The target is exosporium protein C from Heyndrickxia, possibly a single domain of it.

Target sequence: MRSNTIPHSPRKLILATIDITIPTTHAYENHVKLTAKVGVQGVSGTSKILFKIYRDGVEIYTTEKIVEPDPASDKNYIAKIQCIDRNVRDGSHTYKVTAENITSDSEASVVGPITFNGLAREGDRSRNKDRRRDHDREIVKELDSELDRLVRFLDKL

Starting binder sequence: GLRFYQFVQILVPYDFSDPDAEPGEVEITIDSEGRVTLRRKRGEVPEEVLREIERHLEKIRRLLRQ

Structure prediction before any mutation:
Amino acid sequence: MRSNTIPHSPRKLILATIDITIPTTHAYENHVKLTAKVGVQGVSGTSKILFKIYRDGVEIYTTEKIVEPDPASDKNYIAKIQCIDRNVRDGSHTYKVTAENITSDSEASVVGPITFNGLAREGDRSRNKDRRRDHDREIVKELDSELDRLVRFLDKL
Amino acid sequence: GLRFYQFVQILVPYDFSDPDAEPGEVEITIDSEGRVTLRRKRGEVPEEVLREIERHLEKIRRLLRQ
Repeated sequence: MRSNTIPHSPRKLILATIDITIPTTHAYENHVKLTAKVGVQGVSGTSKILFKIYRDGVEIYTTEKIVEPDPASDKNYIAKIQCIDRNVRDGSHTYKVTAENITSDSEASVVGPITFNGLAREGDRSRNKDRRRDHDREIVKELDSELDRLVRFLDKL
Repeated sequence: GLRFYQFVQILVPYDFSDPDAEPGEVEITIDSEGRVTLRRKRGEVPEEVLREIERHLEKIRRLLRQ
């Protein structure tokens, strides 16, 4: 199947899966910032699409997007799903992003690229160290900028 | 080391270059120790795309060596 029809609830389509490993640390609050972008096309009717993110099988985020056919435009709708998962334990975690159509008399499909990323970092409770590490802060800013450029390139594919 | 543990990015192109092909999947992993990997998990990705991805990853590698 060249495009994936978004199934009607309670069925769901797994869009992407990533594994994140957090090493054993003394940080009080690890978090993972999750971002997905999903190209979606409305086929018929008005679809309410439920996007969910799971950590290790447990739902941590949900959002709805409205998708309609647009015969006057070649452009697909890009759904952006973003959340921060807080207080994540050390060890390996599996994150999944899913889609399901909750409107029975409608059809929508995933037709564009899917990007899904996770950035695992230590939390703000390390701020005493942050005040003494101006050099590290500059590198993190530059890294964040380069990661953003990479993600933007991947989103254009 | 830096104050992040890992960045993982997945790209799953539908209709990437051949609408009859299975969607490809590329995983990019960057850790705080400067290890950067690119892994094709499924299907095929055009070489031009892989080269552009590698160009971005090389800039990231240089930053992590500082």

Every structure and outcome below reflects a computer prediction of the interface, not a laboratory measurement.

## Mutant 1: position 13

With Pro13→Phe in place, the binder is predicted to outbind its parent sequence, the best design so far. Pro13, in the binder's first strand, makes no lasting target contact, whereas phenylalanine reaches target Pro113. The gain may come from burying the ring, or from restoring the backbone NH that proline lacks. This mutant becomes the parent sequence.

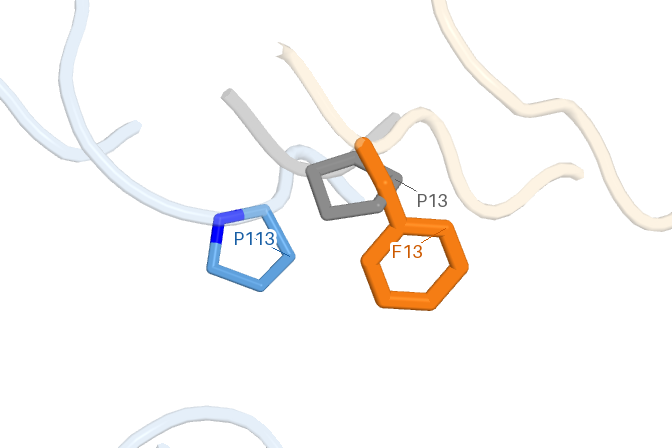
Pro13→Phe beside target Pro113, with the old side chain gray, the new one orange and target residues blue. The close-ups each come from a single predicted structure, whose polar contacts are dashed; only those that persist from model to model count as bonds in the text.

## Mutant 2: positions 12, 16 and 52

Following Val12→Phe + Phe16→Val + Glu52→Arg, predicted affinity falls sharply. Binder strand residue 12 loses its backbone hydrogen bond with target Ile114, and loop residue 16 leaves target Val111 and Gly112. Helix residue 52 still meets target Phe153, but the binder sits differently. Disrupted strand pairing is a plausible cause, although the changes cannot be separated.

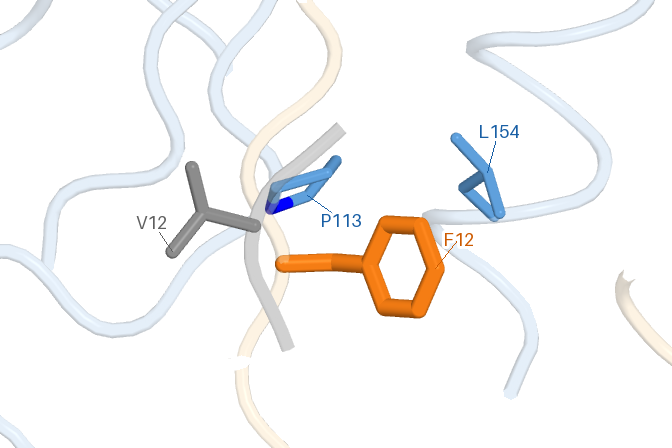
Val12→Phe near target Pro113 and Leu154, with the old binder superimposed on the new pose.

## Mutant 3: positions 16 and 52

The Phe16→Gln + Glu52→Met mutant is predicted to bind the target better. Gln16 trades nonpolar contact for a hydrogen bond to the backbone of target Val111, while binder Tyr14 takes over the contacts with Val111 and Gly112. Met52 offers target Phe153 a more hydrophobic partner than glutamate. Either change could help, and both enter the parent sequence, even though binder Phe13 no longer reaches target Pro113.

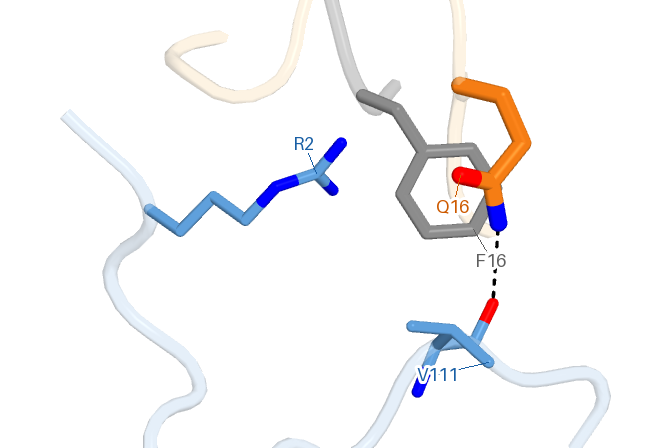
Phe16→Gln near target Arg2 and Val111, with the old binder superimposed on the new pose.

## Mutant 4: positions 11 and 52

In the presence of Leu11→Phe + Met52→Glu, modelled binding appears unaffected. The larger strand residue keeps target Leu154 and adds Thr115, Leu150 and Val151, while Glu52 stays against target Phe153. Binder Gln16 loses its hydrogen bond. Gains and losses may cancel, or neither change may matter much. The parent sequence is retained.

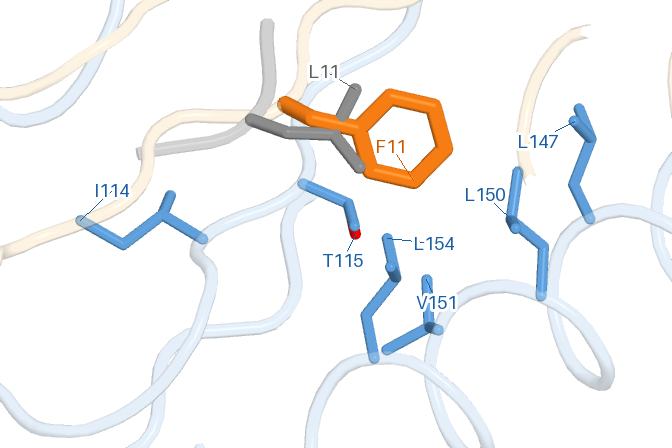
Leu11→Phe among target Ile114, Thr115, Leu147, Leu150, Val151 and Leu154.

## Mutant 5: positions 14, 19 and 63

With Tyr14→Phe + Pro19→Val + Leu63→Asn, the binder is expected to match the parent sequence. Phe14 keeps target Asn4, Val110 and Ile114 but releases Val111 and Gly112. Loop residue Val19 gains a backbone hydrogen bond to target Ser3, and helix residue Asn63 only grazes target Glu142, where leucine rested. The tyrosine hydroxyl seems dispensable in this combination, which is not carried forward.

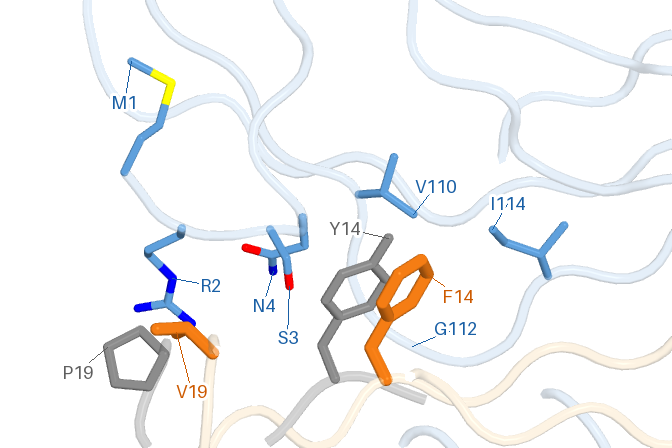
Tyr14→Phe + Pro19→Val near target Met1 to Asn4, Val110, Gly112 and Ile114.

## Mutant 6: position 13

Predicted affinity is maintained following Phe13→Trp. Both rings lie against target Leu154, and the larger indole finds no new partner, so extra aromatic surface seems to offer little here. Phe13 stays.

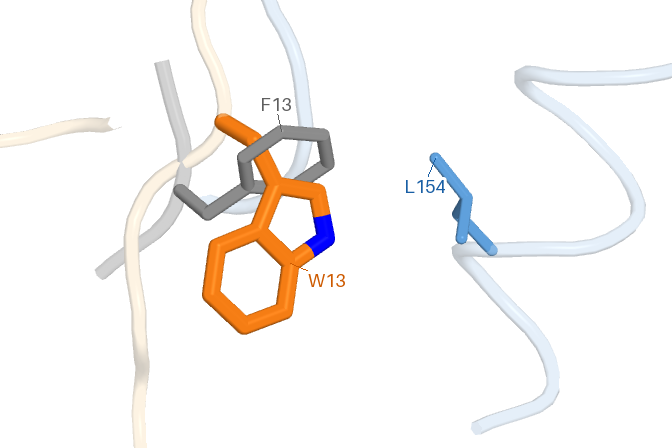
Phe13→Trp beside target Leu154.

## Mutant 7: positions 5 and 9

The Tyr5→Ala + Gln9→Met mutant is computed to bind worse. Alanine preserves the strand's backbone hydrogen bond with target Ala120, but cannot reach Ile22, Asn30, Arg121 or Glu122 as tyrosine does. Methionine still touches target Asn117 but gives up glutamine's hydrogen bond to it. Either loss could be responsible, and together they suggest that strand pairing needs side-chain support.

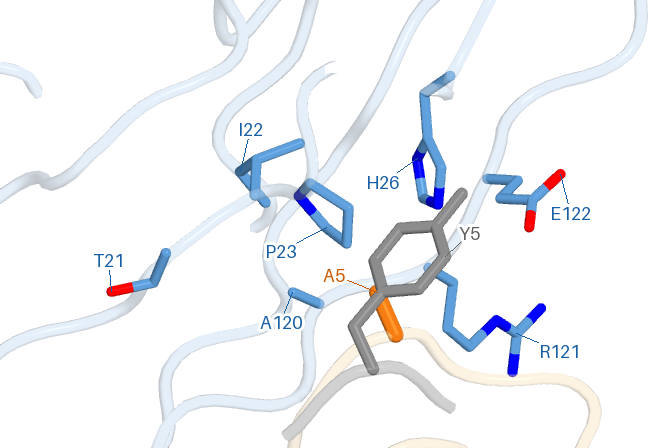
Tyr5→Ala among target Thr21, Ile22, Pro23, His26, Ala120, Arg121 and Glu122.

## Mutant 8: position 3

In the presence of Arg3→Met, predicted binding is essentially unchanged. This binder loop residue loses a salt bridge with target Asp136, but also escapes the like charge of target Arg133. Methionine stays against Asp136 and hydrogen-bonds to it through the backbone. Attraction and repulsion may roughly balance for arginine, which remains in the parent sequence.

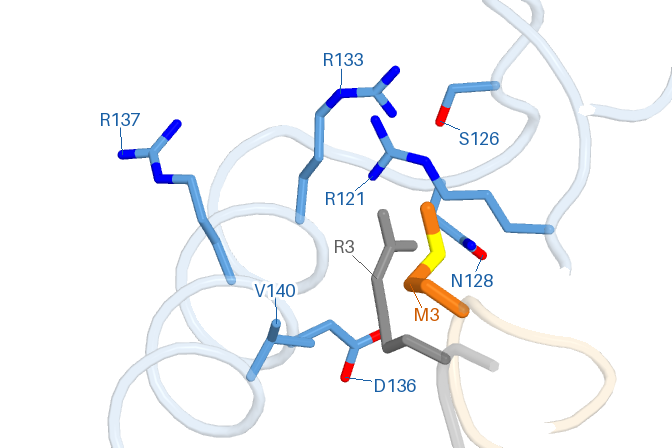
Arg3→Met near target Arg121, Arg133, Asp136, Arg137 and Val140.

## Mutant 9: position 19

With Pro19→Leu in place, the binder appears in the model to equal the parent sequence. Proline only brushes the target's N-terminal segment, whereas leucine contacts Arg2 and Asn4 and forms backbone hydrogen bonds with Ser3. Chain ends are often mobile, which may be why holding this one brings no clear benefit. Pro19 stays.

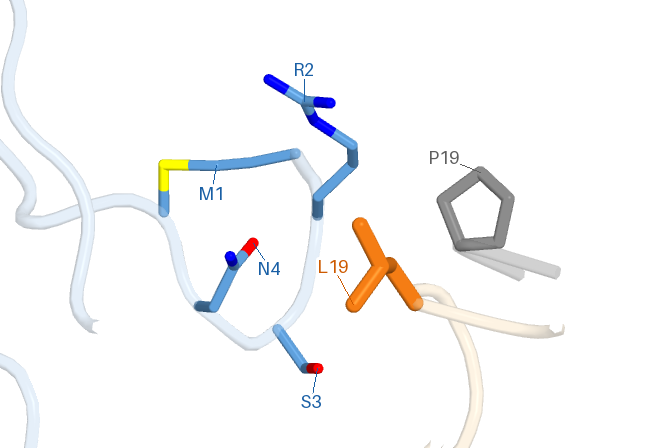
Pro19→Leu beside target Met1, Arg2, Ser3 and Asn4.

## Mutant 10: positions 6 and 63

Computed affinity decreases following Gln6→Lys + Leu63→Tyr. Lys6 maintains strand pairing with target Ala120 but loses glutamine's hydrogen bond to the Thr21 backbone. Tyr63 keeps target Glu142 and adds Ile139. Replacing a well-placed neutral amide with a charge is a plausible cost, though the bulky tyrosine may also contribute.

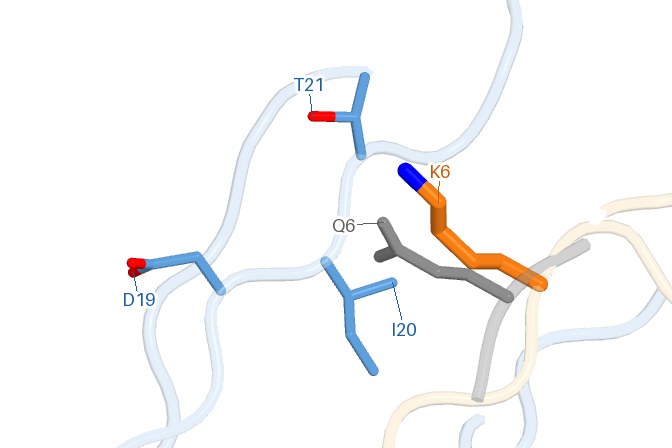
Gln6→Lys beside target Asp19, Ile20 and Thr21.

## Mutant 11: position 3

The Arg3→Ile mutant is predicted to bind about as well as the parent sequence. Like methionine, isoleucine touches target Asp136 with neither the salt bridge nor the repulsion from Arg133. The position evidently does not need a charge, but nothing favors replacing Arg3.

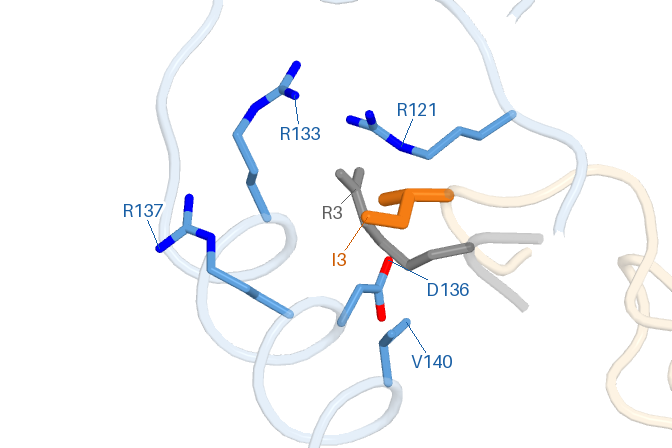
Arg3→Ile near target Arg121, Arg133, Asp136, Arg137 and Val140.

## Mutant 12: positions 6, 7 and 8

In the presence of Gln6→Pro + Phe7→Met + Val8→Ala, modelled binding is greatly diminished. Pro6 loses the hydrogen bonds to target Thr21 and Ala120. Ala8 loses valine's pairing with target Gly118 and its hold on Ile18. Met7 leaves target Asn117, Leu119 and Leu147 and pairs with Ala120 instead, suggesting that the strand has slipped out of register. Proline, unable to donate a backbone hydrogen bond, is a likely but unproven culprit.

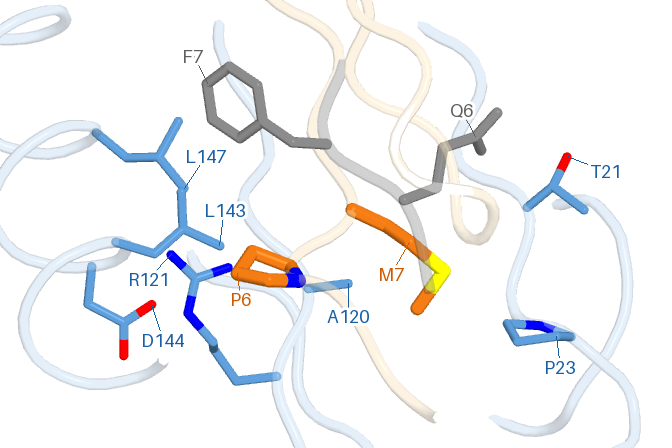
Gln6→Pro + Phe7→Met near target Thr21, Pro23, Ala120, Arg121, Leu143 and Leu147.

## Mutant 13: positions 2, 11 and 56

With Leu2→Trp + Leu11→Ile + His56→Met, the binder is expected to outperform the parent sequence. Leu2 has no stable partner, whereas tryptophan lies against target Leu119, Val140, Arg121, Arg127 and Arg137. An indole suits such a site because it can cover both hydrophobic side chains and the flat ends of arginines. Neighboring binder Arg3 gains backbone hydrogen bonds with target Glu122.

Meanwhile, residue 11 moves from target Leu154 to Thr115, and helix residue 56 from target Arg149 and Leu150 to Glu146 and Leu147. Trp2 makes the most conspicuous addition, but its effect is not isolated. All three changes enter the parent sequence.

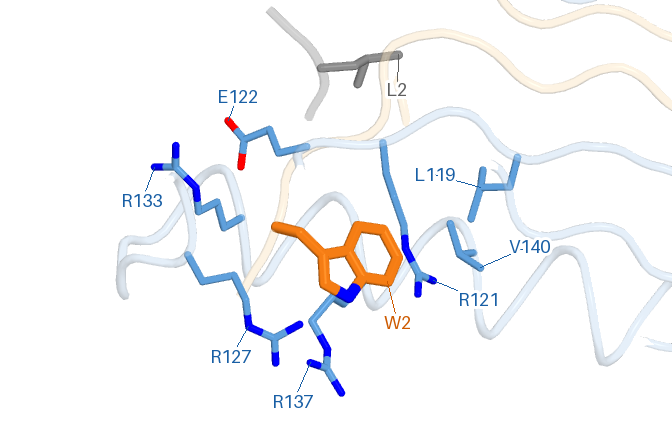
Leu2→Trp among target Leu119, Arg121, Arg127, Arg137 and Val140, with the old binder superimposed on the new pose.

## Mutant 14: position 59

Following Lys59→Tyr, predicted affinity holds steady. On the binder helix, lysine forms a salt bridge with target Glu146 but sits near the positive Arg149. Tyrosine rests against Glu146 and hydrogen-bonds to target Glu142. One polar arrangement seems to substitute for another, and Lys59 is kept.

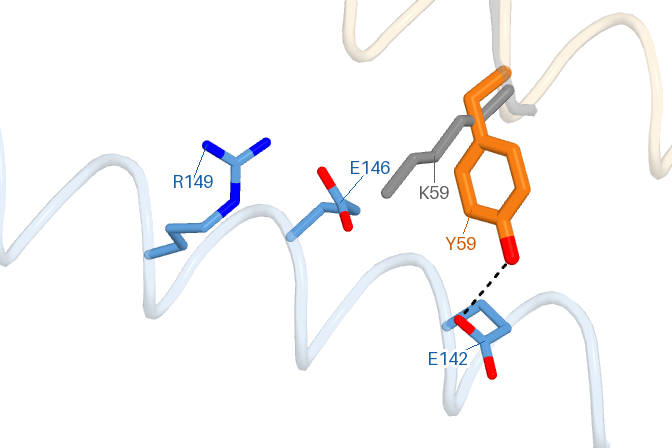
Lys59→Tyr near target Glu142, Glu146 and Arg149.

## Mutant 15: positions 2 and 52

The Trp2→Ser + Met52→Glu mutant binds worse in the prediction. Serine vacates the tryptophan site and only skims target Asp136, while binder Arg3 loses its bonds with target Glu122. Glu52 keeps target Phe153 and trades contact with Leu150 for a salt bridge with Arg149. Because Met52→Glu is tolerated in mutant 4, albeit in another background, losing tryptophan is the likelier cause.

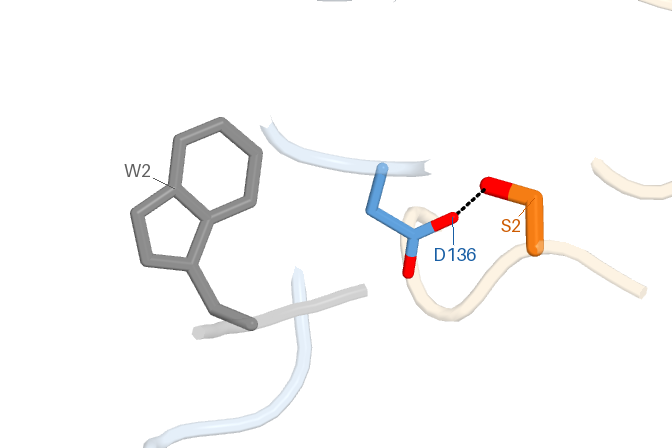
Trp2→Ser near target Asp136, with the old binder superimposed on the new pose.

## Mutant 16: positions 4, 12 and 56

In the presence of Phe4→Gln + Val12→Leu + Met56→Lys, computed binding is much weaker. Polar Gln4 gives up phenylalanine's seat among target Leu119, Arg121, Ile139 and Val140. Leu12 loses the pairing with target Ile114, and Lys56 moves from target Glu146 and Leu147 to Leu150 and Phase153's side of the helix, touching both. The binder is repositioned and its Trp2 dislodged, probably because anchors at both ends of the strand weaken together.

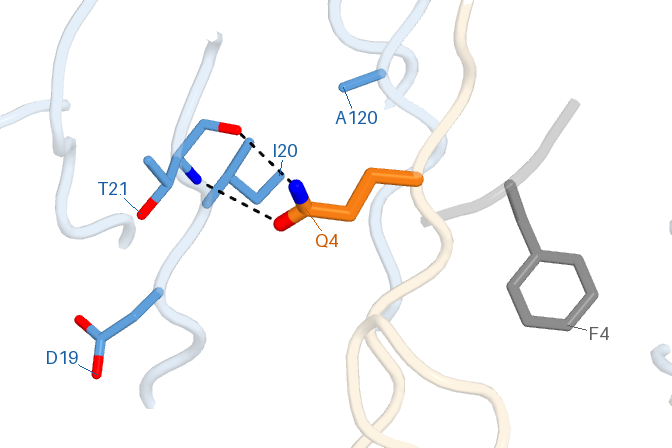
Phe4→Gln near target Asp19, Ile20, Thr21 and Ala120, with the old binder superimposed on the new pose.

## Mutant 17: positions 13 and 48

With Phe13→Leu + Glu48→Arg, the binder is predicted to match the parent sequence. Leucine preserves the contact with target Leu154, while helix residue 48 switches from target Phe153 to Leu157. Together with the Phe13→Trp result, this suggests that position 13 accepts various hydrophobic side chains. Neither change is kept.

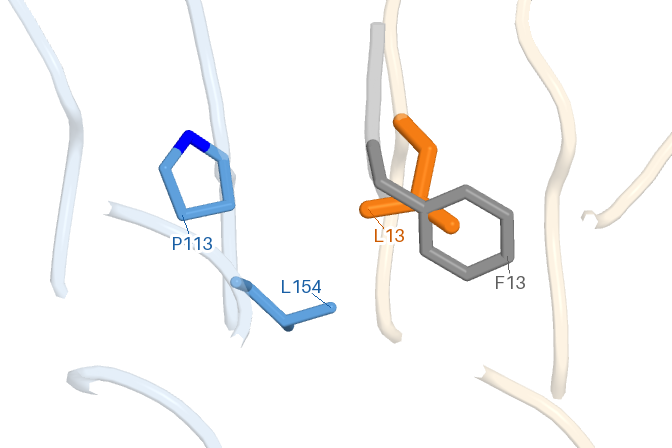
Phe13→Leu near target Pro113 and Leu154.

## Mutant 18: positions 5, 9 and 14

Expected affinity drops steeply following Tyr5→Phe + Gln9→Phe + Tyr14→Leu. Phe5 retains tyrosine's contacts. Phe9 adds target Thr115 and Leu150 but sacrifices hydrogen bonds to Asn117 and the Phe116 backbone. Leu14 keeps target Val110 while losing Val111, Gly112 and Ile114, and binder Trp2 loses much of its site. The changes at 9 and 14 look most costly, so added hydrophobic contact may be a poor substitute for specific fit.

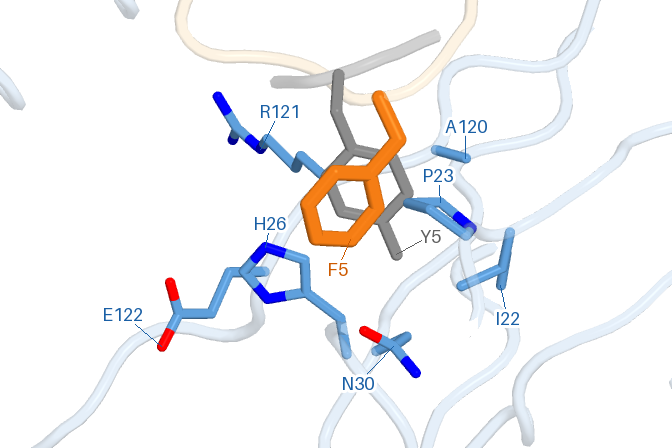
Tyr5→Phe among target Ile22, Pro23, His26, Asn30, Ala120, Arg121 and Glu122.

## Mutant 19: positions 12 and 56

The Val12→Ala + Met56→Ser mutant is predicted to bind worse. Alanine keeps the backbone hydrogen bond with target Ile114 but loses valine's side-chain contact. Serine hydrogen-bonds to target Glu146 but falls short of Leu147. Both changes remove nonpolar surface, which may explain the decline, and binder Trp2 again loses target Leu119, Arg121 and Arg137. The parent sequence is unchanged.

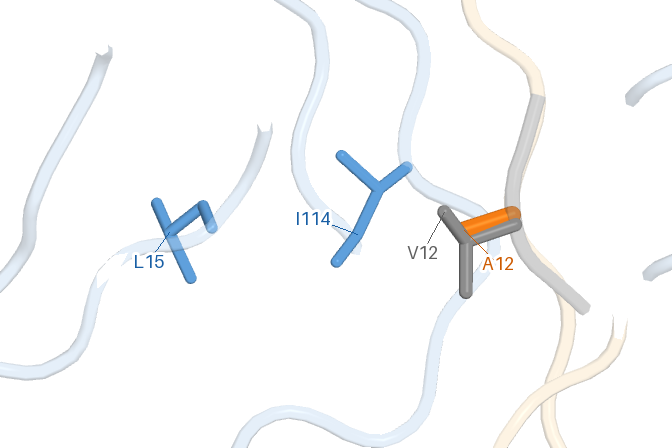
Val12→Ala beside target Leu15 and Ile114.

## What the predictions favor

The best design is mutant 13, which carries Leu2→Trp + Leu11→Ile + Pro13→Phe + Phe16→Gln + Glu52→Met + His56→Met. It is predicted to bind far better than the starting binder, with a confidently modelled interface.

Final binder sequence: GWRFYQFVQIIVFYDQSDPDAEPGEVEITIDSEGRVTLRRKRGEVPEEVLRMIERMLEKIRRLLRQ

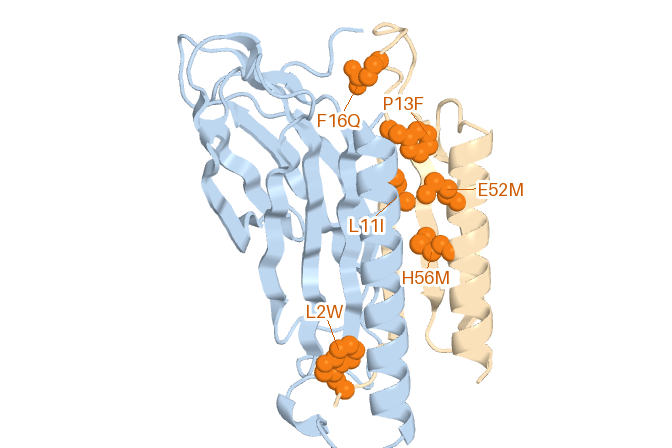
The final complex, with the target pale blue, the binder pale orange and side chains that differ from the start shown as orange spheres.

The predictions favor a binder strand paired in register with target Ile114 to Ala120, although most evidence on individual side chains comes from combined changes. Along that strand they favor an aromatic ring at position 5, hydrogen-bonding glutamines at 6 and 9, and compact, branched valines at 8 and 12. Position 13 accepts phenylalanine, tryptophan or leucine against target Leu154.

Aromatic residues appear to anchor both ends: binder Trp2 and Phe4 near target Leu119, Arg121 and Val140, and a ring at binder position 14 near target Val110 and Ile114. The binder helix covers the target's hydrophobic stripe from Ile139 to Leu154, with methionine favored at 56 and acceptable at 52. Binder positions 3, 19 and 59 tolerate the alternatives tried, and the salt bridges at 3 and 59 seem optional.

The changes to avoid, on these predictions, are proline within the paired strand, small or polar replacements for the aromatic anchors, loss of the glutamine hydrogen bonds at 6 and 9, and side chains larger or smaller than valine at position 12.